# An antibody Fv against barwin

A tyrosine on a helix of barwin, a protein from barley (Hordeum vulgare), lies where the three VH loops of this antibody Fv meet. Every structure described here is computed, and every effect on binding is a prediction rather than a measurement.

Barwin: QQANDVRATYHYYRPAQNNWDLGAPAVSAYCATWDASKPLSWRSKYGWTAFCGPAGPRGQAACGKCLRVTNPATGAQITARIVDQCANGGLDLDWDTVFTKIDTNGIGYQQGHLNVNYQFVDCRD

Starting Fv: VH: QVQLVQSGAEVKKPGASVKVSCKASGYTFTDSLIHWVRQAPGQGLEWMGYIYIPTGYTKYNEKFKGKATMTSDTSASTAYMELSSLRSDDTAVYYCARMVRIEGKIKHYWGQGTTVTVSS VL: DIVMTQSPSTLSASVGDRVTITCKASQSISNKLAWYQQKPGKAPKLLISDASTLQSGVPSRFSGSGSGTEFTLTISSLQPDDFATYFCQQDYKFPYTFGQGTKLEIK

Folding the sequences together gives this model.
Amino acid sequence: QQANDVRATYHYYRPAQNNWDLGAPAVSAYCATWDASKPLSWRSKYGWTAFCGPAGPRGQAACGKCLRVTNPATGAQITARIVDQCANGGLDLDWDTVFTKIDTNGIGYQQGHLNVNYQFVDCRD
Amino acid sequence: QVQLVQSGAEVKKPGASVKVSCKASGYTFTDSLIHWVRQAPGQGLEWMGYIYIPTGYTKYNEKFKGKATMTSDTSASTAYMELSSLRSDDTAVYYCARMVRIEGKIKHYWGQGTTVTVSS
Amino acid sequence: DIVMTQSPSTLSASVGDRVTITCKASQSISNKLAWYQQKPGKAPKLLISDASTLQSGVPSRFSGSGSGTEFTLTISSLQPDDFATYFCQQDYKFPYTFGQGTKLEIK
């Protein structure tokens, strides 16, 4: 499962400030219903993203899955874990742990989004 | 409330350097980037470049490469711009600005400006 | 560099007048144009982004239009607070150039 030229916005989950707690009031992630009780080592293994397509499982079936996200303009790449839903037709990347790691030159910030490629990968849990 | 507070006015001689500071408050400093813009007396605005705080990446208007150096200190929530080898035509007001775009909504926050006067 | 040319450079007008300021780009910038108002001794204030999007708190007598290479800022009924200098700026391509400004003066 993969997709190219996918809209990726950003969101301020603040995972470290919220002790990587998917259910924290300031986080309120969709996947918290199923994954809030996972150990810290799981919750913090990867940066966080919301996922809404276009290719891959939907809803709960996507929770906890991992994506390799590539910014093709720079080649920067990172693995992120799906913790939430979104409505933008693509990804909503956590600012601190994902977006700024692949938006190395600020172009995505200034545009309000990146266009990325992603591939579902084994989280190696 | 978001504020950018700049350092005070400077009077310098030709050949000197100056370092203008821009202290941010009211938001997480590493969430955005800082633009620098200058305005010579009675003149228009010139975009000088930006520093992207989370990565330290800088982009300069080619006109100011070698003249301006943009840095930041994240522990102090402060951006800096240093001007080297000052000449009289570097006399201007220098602004820092935070320009935010999220989901089509745009907000700008400007420092109050720092007047740099270069006189022989 | 994309050259932004404003016209007129100076405009004299009376309270209540409809005024129009034009900004022309040396190449297409899509809708990536902002309008600023600046009063003496103050930082610029963003009025309009993306050619036509009015900023929160900016009076509805201000409007912007255009795309590609020609853009206009219109003030439908000039008020005393509107006498200032106006700048356009493109954010389509580095460097993010400004127009030279239009000074709007009391007639």

Numbering is sequential along each chain, not by an antibody scheme. Binder residues are marked VH or VL, and the rest are barwin's.

The tyrosine is Tyr109. Nearby lie Gln110 and a loop from Asp103 to Gly106, while Tyr10, Tyr12, Arg14 and Trp95 form an aromatic and basic patch. Each candidate is made from, and compared with, the best design so far, called the parent sequence.

## Around Tyr109 and Gln110

With threonine in place of VH Tyr50, the first candidate comes out behind in the prediction. The CDR-H2 tyrosine hydrogen-bonds to the Asn105 backbone and to Gln110, against which it also rests. Threonine, probably too short to do either job, meets Ile107 in an altered pose.

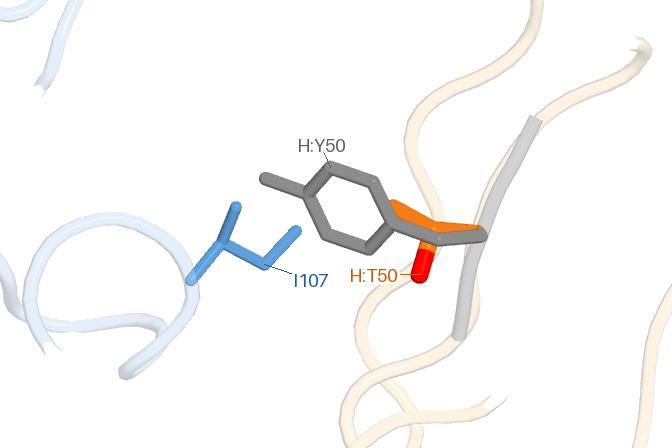
Threonine (orange) in place of VH Tyr50 (gray) beside barwin's Ile107 (blue), with the old binder laid onto the new pose. Only one of the repeated predictions is pictured each time, with dashes for its possible hydrogen bonds; some don't hold up in repeat predictions, and the text doesn't count them.

Leucine in place of VH Ser32 comes out far behind. The small CDR-H1 serine sits against Tyr109, and with leucine the complex cannot be reliably modelled. There may be too little room for the larger side chain.

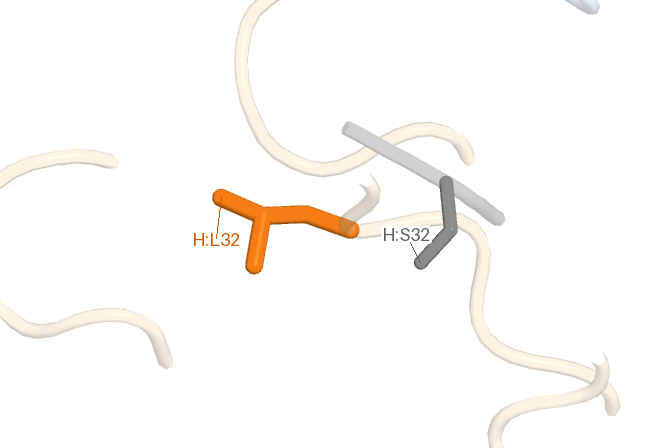
Leucine in place of VH Ser32, with the old binder laid onto the new pose.

A candidate combining tryptophan in place of VH Leu33, leucine in place of VH His35 and leucine in place of VL Tyr96 probably falls behind. Tryptophan keeps the contacts with Tyr109 and Gln110, but neither new leucine steadily touches barwin. Gln110 loses its hydrogen bonds to VL Tyr96 and VH Tyr50, which a new bond to the VL Asp91 backbone may not repay.

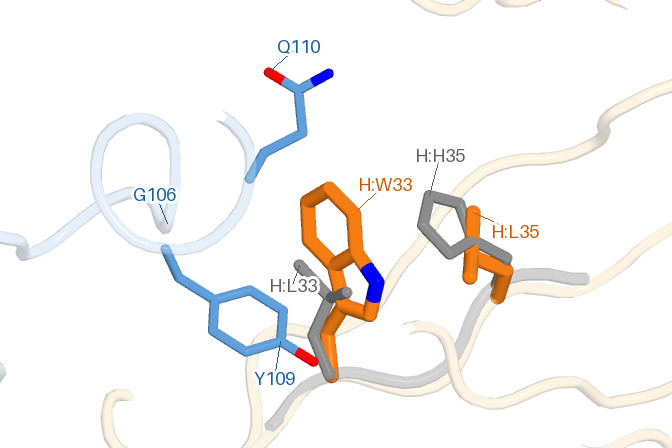
Tryptophan in place of VH Leu33 and leucine in place of VH His35, with Gly106, Tyr109 and Gln110.

Methionine in place of VH Arg101, in CDR-H3, comes out ahead in the prediction and enters the parent sequence. Arginine hydrogen-bonds through its backbone to Tyr10 and also bonds to the Gln110 backbone. Methionine only grazes Tyr10, and VH Tyr50 loses its bond to Gln110. The contacts do not explain the gain, though avoiding a partly buried charge might.

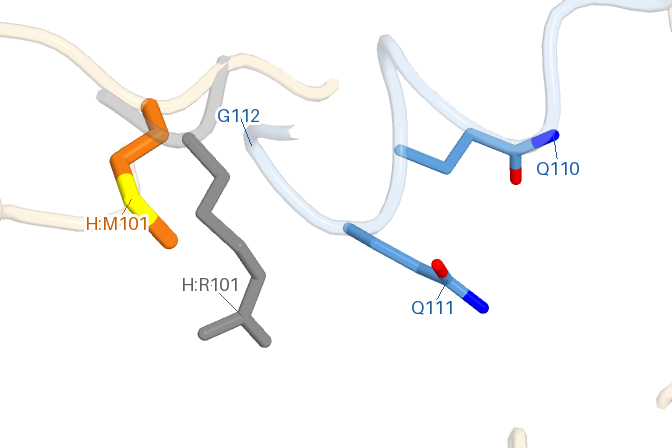
Methionine in place of VH Arg101, with Gln110, Gln111 and Gly112.

## Between Asn105 and Tyr109

Aspartate in place of VH Thr28, phenylalanine in place of VH Tyr57 and threonine in place of VL Ser52 together probably come out behind. VH position 28 still skims Arg14, the ring at VH position 57 still lies on Asn105, and the VL position makes no lasting contact. VH Leu33 and VH Met101 even gain packing, so the contacts offer no clear cause.

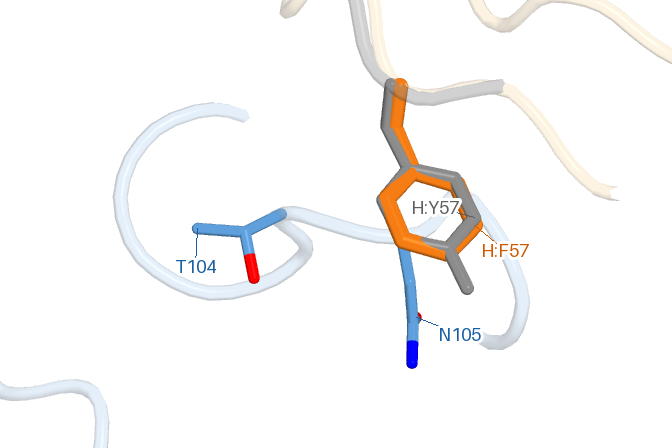
Phenylalanine in place of VH Tyr57, with Thr104 and Asn105.

Alanine in place of VH Leu33 comes out level and is not kept. It gives up leucine's contact with Gln110 but stays against Tyr109 and adds a backbone hydrogen bond to it. VH Tyr50 also regains its bond to Gln110, so gains may offset losses.

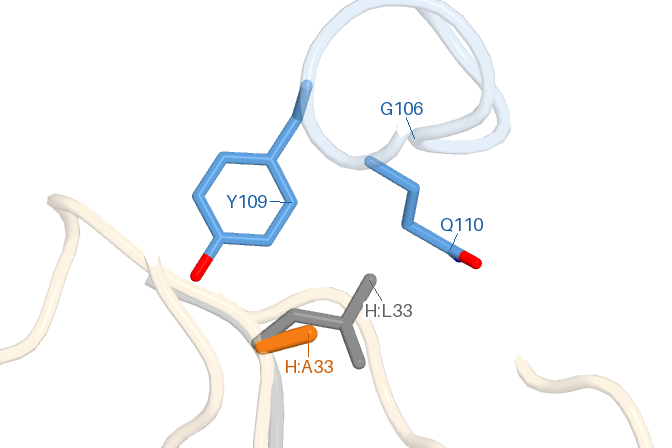
Alanine in place of VH Leu33, with Gly106, Tyr109 and Gln110.

The prediction puts threonine in place of VH Met99 ahead, and this substitution is carried forward. Either residue hydrogen-bonds to Tyr109 through its backbone, so no new contact accounts for the gain. A compact side chain may simply fit the base of CDR-H3 better.

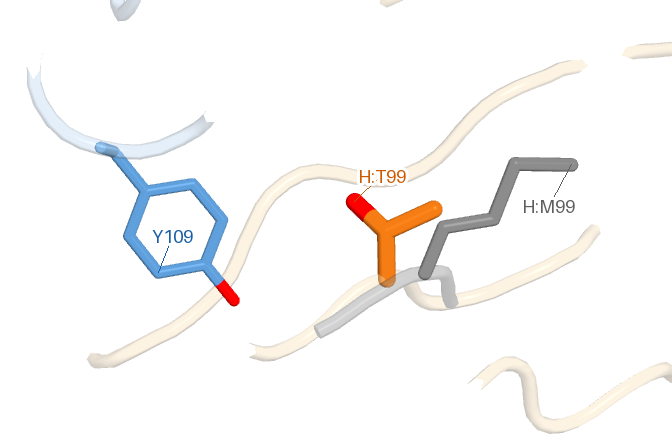
Threonine in place of VH Met99, beside Tyr109.

With phenylalanine in place of VH Tyr57, methionine in place of VH Thr99 and aspartate in place of VL Tyr92, the next candidate comes out behind. The Asn105 contact persists, and VL position 92 stays off the interface. VH Ser32 gains a hydrogen bond to Tyr109, but the backbone bonds from VH position 99 to Tyr109 and from VH Thr30 to Trp95 disappear. The return to methionine is a plausible cause, given the previous candidate.

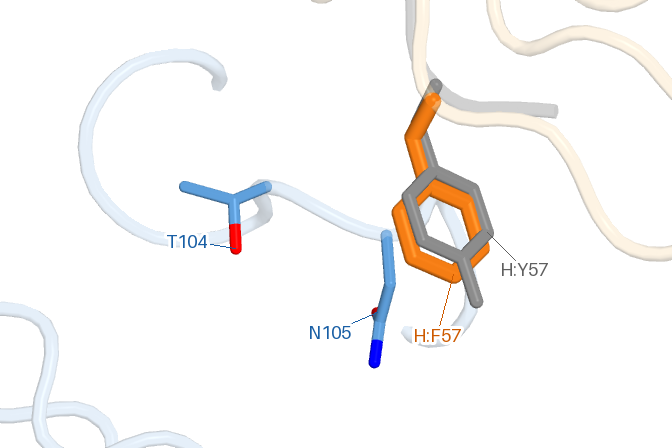
Phenylalanine in place of VH Tyr57, near Thr104 and Asn105.

## CDR-H3 and the patch around Tyr12

Phenylalanine in place of VH Tyr57, histidine in place of VH Ile102 and threonine in place of VH Ile106 come out ahead in the prediction, and all three join the parent sequence. Where isoleucine has no stable contact, histidine lies against Tyr10 and Tyr12 and hydrogen-bonds to the Tyr10 backbone, as a flat ring with polar nitrogens is suited to do. Phenylalanine stays on Asn105, VH position 106 loses a faint contact with Gln110, and VH Tyr50 settles against that glutamine. This candidate alone cannot divide the credit.

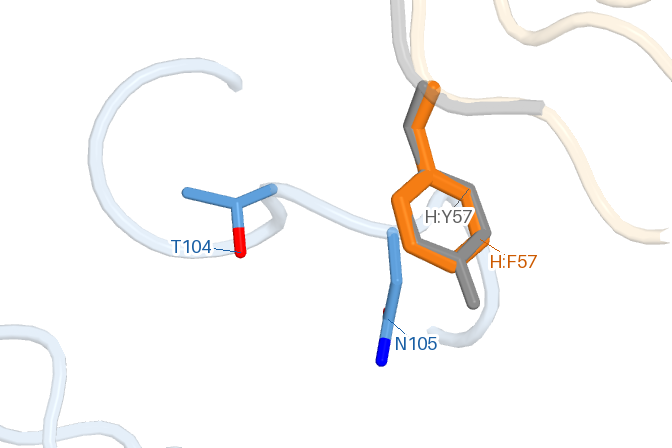
Phenylalanine in place of VH Tyr57, alongside Thr104 and Asn105.

Leucine in place of VH His102 lands behind. The contacts with Tyr10 and Tyr12 vanish, as does a backbone hydrogen bond that VH Met101 makes to Tyr10 in the parent sequence. This single substitution supports a role for histidine and suggests that hydrophobic bulk alone is not enough here.

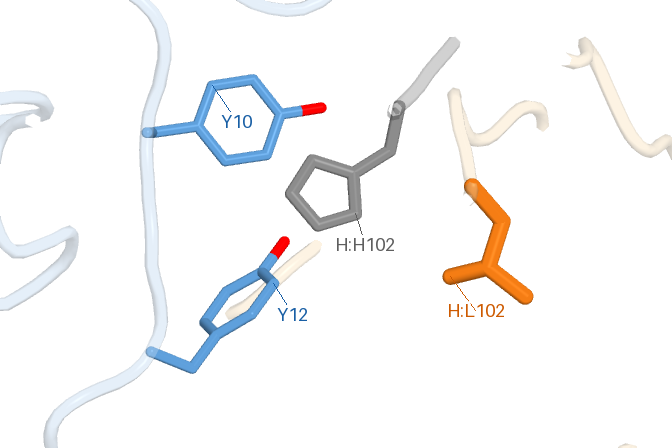
Leucine in place of VH His102, with Tyr10 and Tyr12.

A candidate with threonine in place of VH Tyr50, isoleucine in place of VH Thr99 and leucine in place of VH Met101 comes out far behind. Isoleucine preserves the backbone bond to Tyr109, but threonine lets go of Asn105 and Gln110. Leucine merely brushes Tyr10, Gln111 and Gly112, which methionine holds, and VH His102 loses Tyr10 and Tyr12. Weakening two loops at once probably explains the size of the drop.

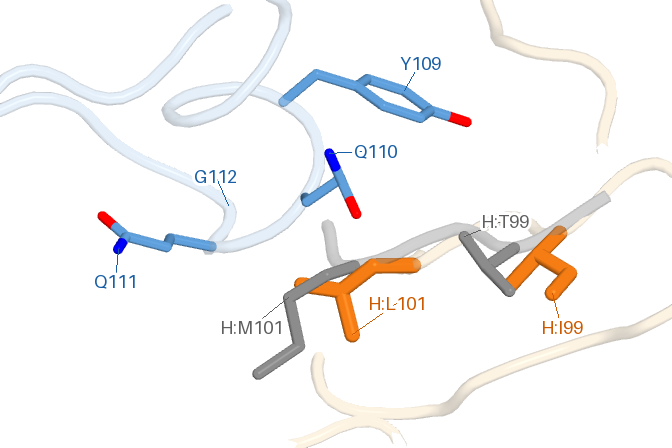
Leucine in place of VH Met101 and isoleucine in place of VH Thr99, with Tyr109 through Gly112.

Valine in place of VH Asp31 falls far behind in the prediction. Both side chains rest on Tyr12 and Trp95, but only aspartate forms a salt bridge with Arg14 and a hydrogen bond to Trp95. CDR-H3 also loses its hydrogen bonds to Tyr10. The carboxylate appears to be worth more than any repulsion from nearby Asp96 costs.

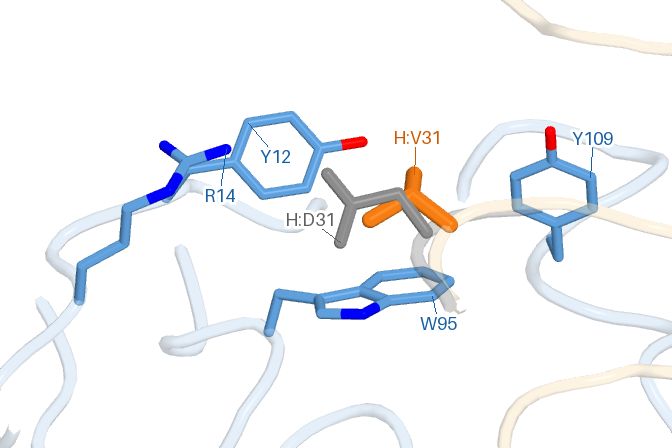
Valine in place of VH Asp31, with Tyr12, Arg14, Trp95 and Tyr109.

Aspartate in place of VH Phe57, methionine in place of VH Thr99 and arginine in place of VH Met101 leave the next candidate far behind. No dependable pose emerges, so the fate of the contacts with Asn105, Tyr109 and Tyr10 is unknown. The candidate undoes two favorable substitutions and trades a ring for a charge, and each change may contribute.

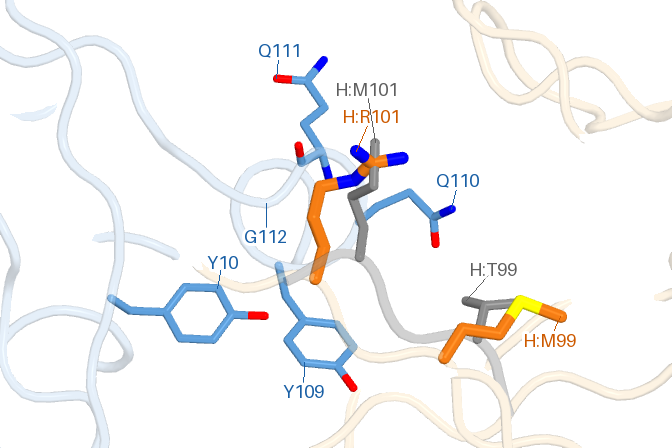
Arginine in place of VH Met101 and methionine in place of VH Thr99, with Tyr10 and Tyr109 through Gly112.

Threonine in place of VH Met101 finishes about even, and the parent sequence stands. Methionine's backbone bond to Tyr10 and its packing against Gln111 and Gly112 fade to glancing contacts. VH His102 leaves Tyr12 but bonds to Tyr10 in another way, and VH Val100 reaches Tyr109. Methionine's earlier advantage may therefore owe more to removing arginine than to its own packing.

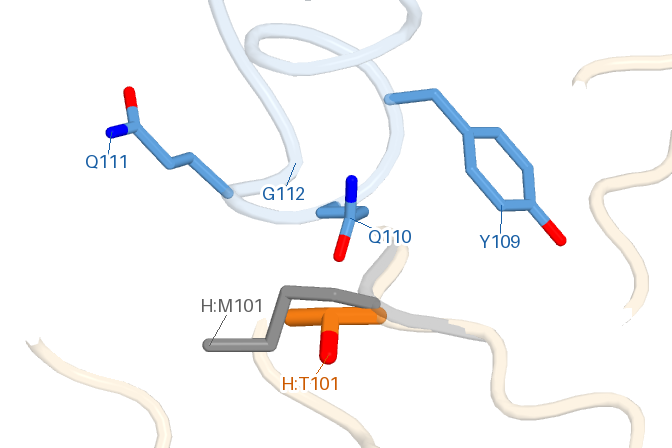
Threonine in place of VH Met101, with Tyr109 through Gly112.

## Around Trp95

Together, serine in place of VH Tyr50, leucine in place of VH Tyr52 and isoleucine in place of VH Thr99 come out far behind. The modelled complex is too uncertain to show new contacts. In the parent sequence, VH Tyr52 spreads across Trp95, Tyr109 and the loop from Asp103 to Gly106, and hydrogen-bonds to Asp103. Losing both tyrosines plausibly removes much of the grip of CDR-H2, although no substitution is isolated.

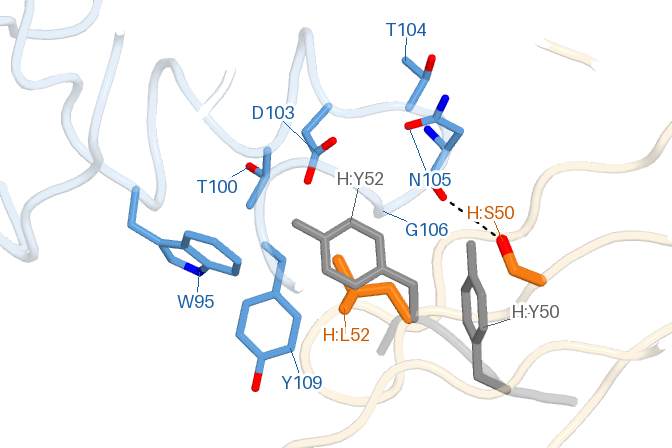
Leucine in place of VH Tyr52 and serine in place of VH Tyr50, with Trp95, Thr100, Asp103 through Gly106, and Tyr109.

With leucine in place of VH Thr30, the candidate comes out behind in the prediction. Either residue makes only slight contact with Trp95, so local contacts explain little. The effect may be indirect, since CDR-H3 loses its hydrogen bonds to Tyr10 and VH Tyr50 slips off Gln110.

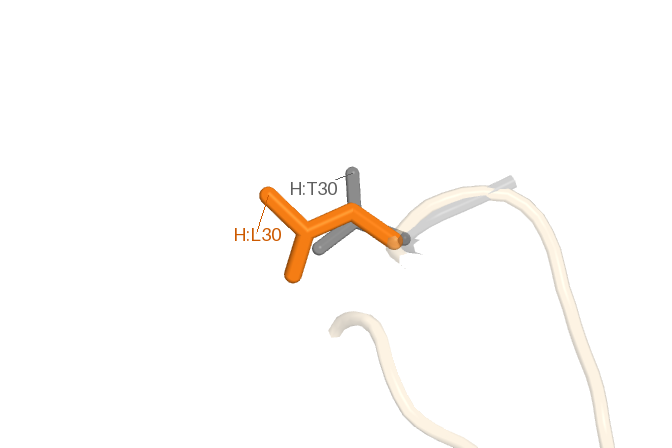
Leucine in place of VH Thr30.

## The whole interface

The best design comes out far ahead of the starting Fv in the prediction. Its substitutions are all in VH: phenylalanine in place of Tyr57, threonine in place of Met99, methionine in place of Arg101, histidine in place of Ile102 and threonine in place of Ile106.

Final Fv: VH: QVQLVQSGAEVKKPGASVKVSCKASGYTFTDSLIHWVRQAPGQGLEWMGYIYIPTGFTKYNEKFKGKATMTSDTSASTAYMELSSLRSDDTAVYYCARTVMHEGKTKHYWGQGTTVTVSS VL: DIVMTQSPSTLSASVGDRVTITCKASQSISNKLAWYQQKPGKAPKLLISDASTLQSGVPSRFSGSGSGTEFTLTISSLQPDDFATYFCQQDYKFPYTFGQGTKLEIK

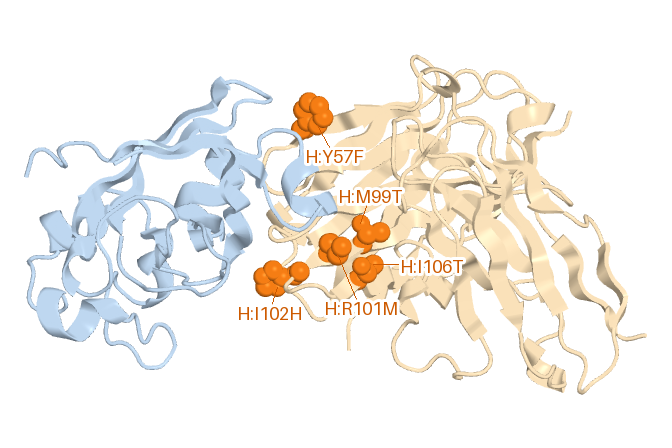
The final complex, with barwin pale blue, the Fv pale orange and the side chains that differ from the start as orange spheres.

Against barwin, the predictions favor an interface carried mainly by VH. They favor aspartate at VH position 31 for Arg14 and Trp95, and histidine at VH position 102 for Tyr10 and Tyr12. Aromatic rings line the Asn105 loop, with tyrosine at VH positions 50 and 52 and either tyrosine or phenylalanine at VH position 57, though of these only position 50 is tested alone. VL Phe94 and VL Tyr96 add support at Ile107 and Gln110.

Near Tyr109, the predictions prefer compact residues, serine at VH position 32 and threonine at VH position 99. VH position 33 accepts leucine or alanine, and VH position 101 accepts uncharged methionine or threonine. They disfavor shrinking the CDR-H2 rings, removing the VH Asp31 carboxylate, restoring arginine at VH position 101, and placing leucine at VH position 30, 32 or 102.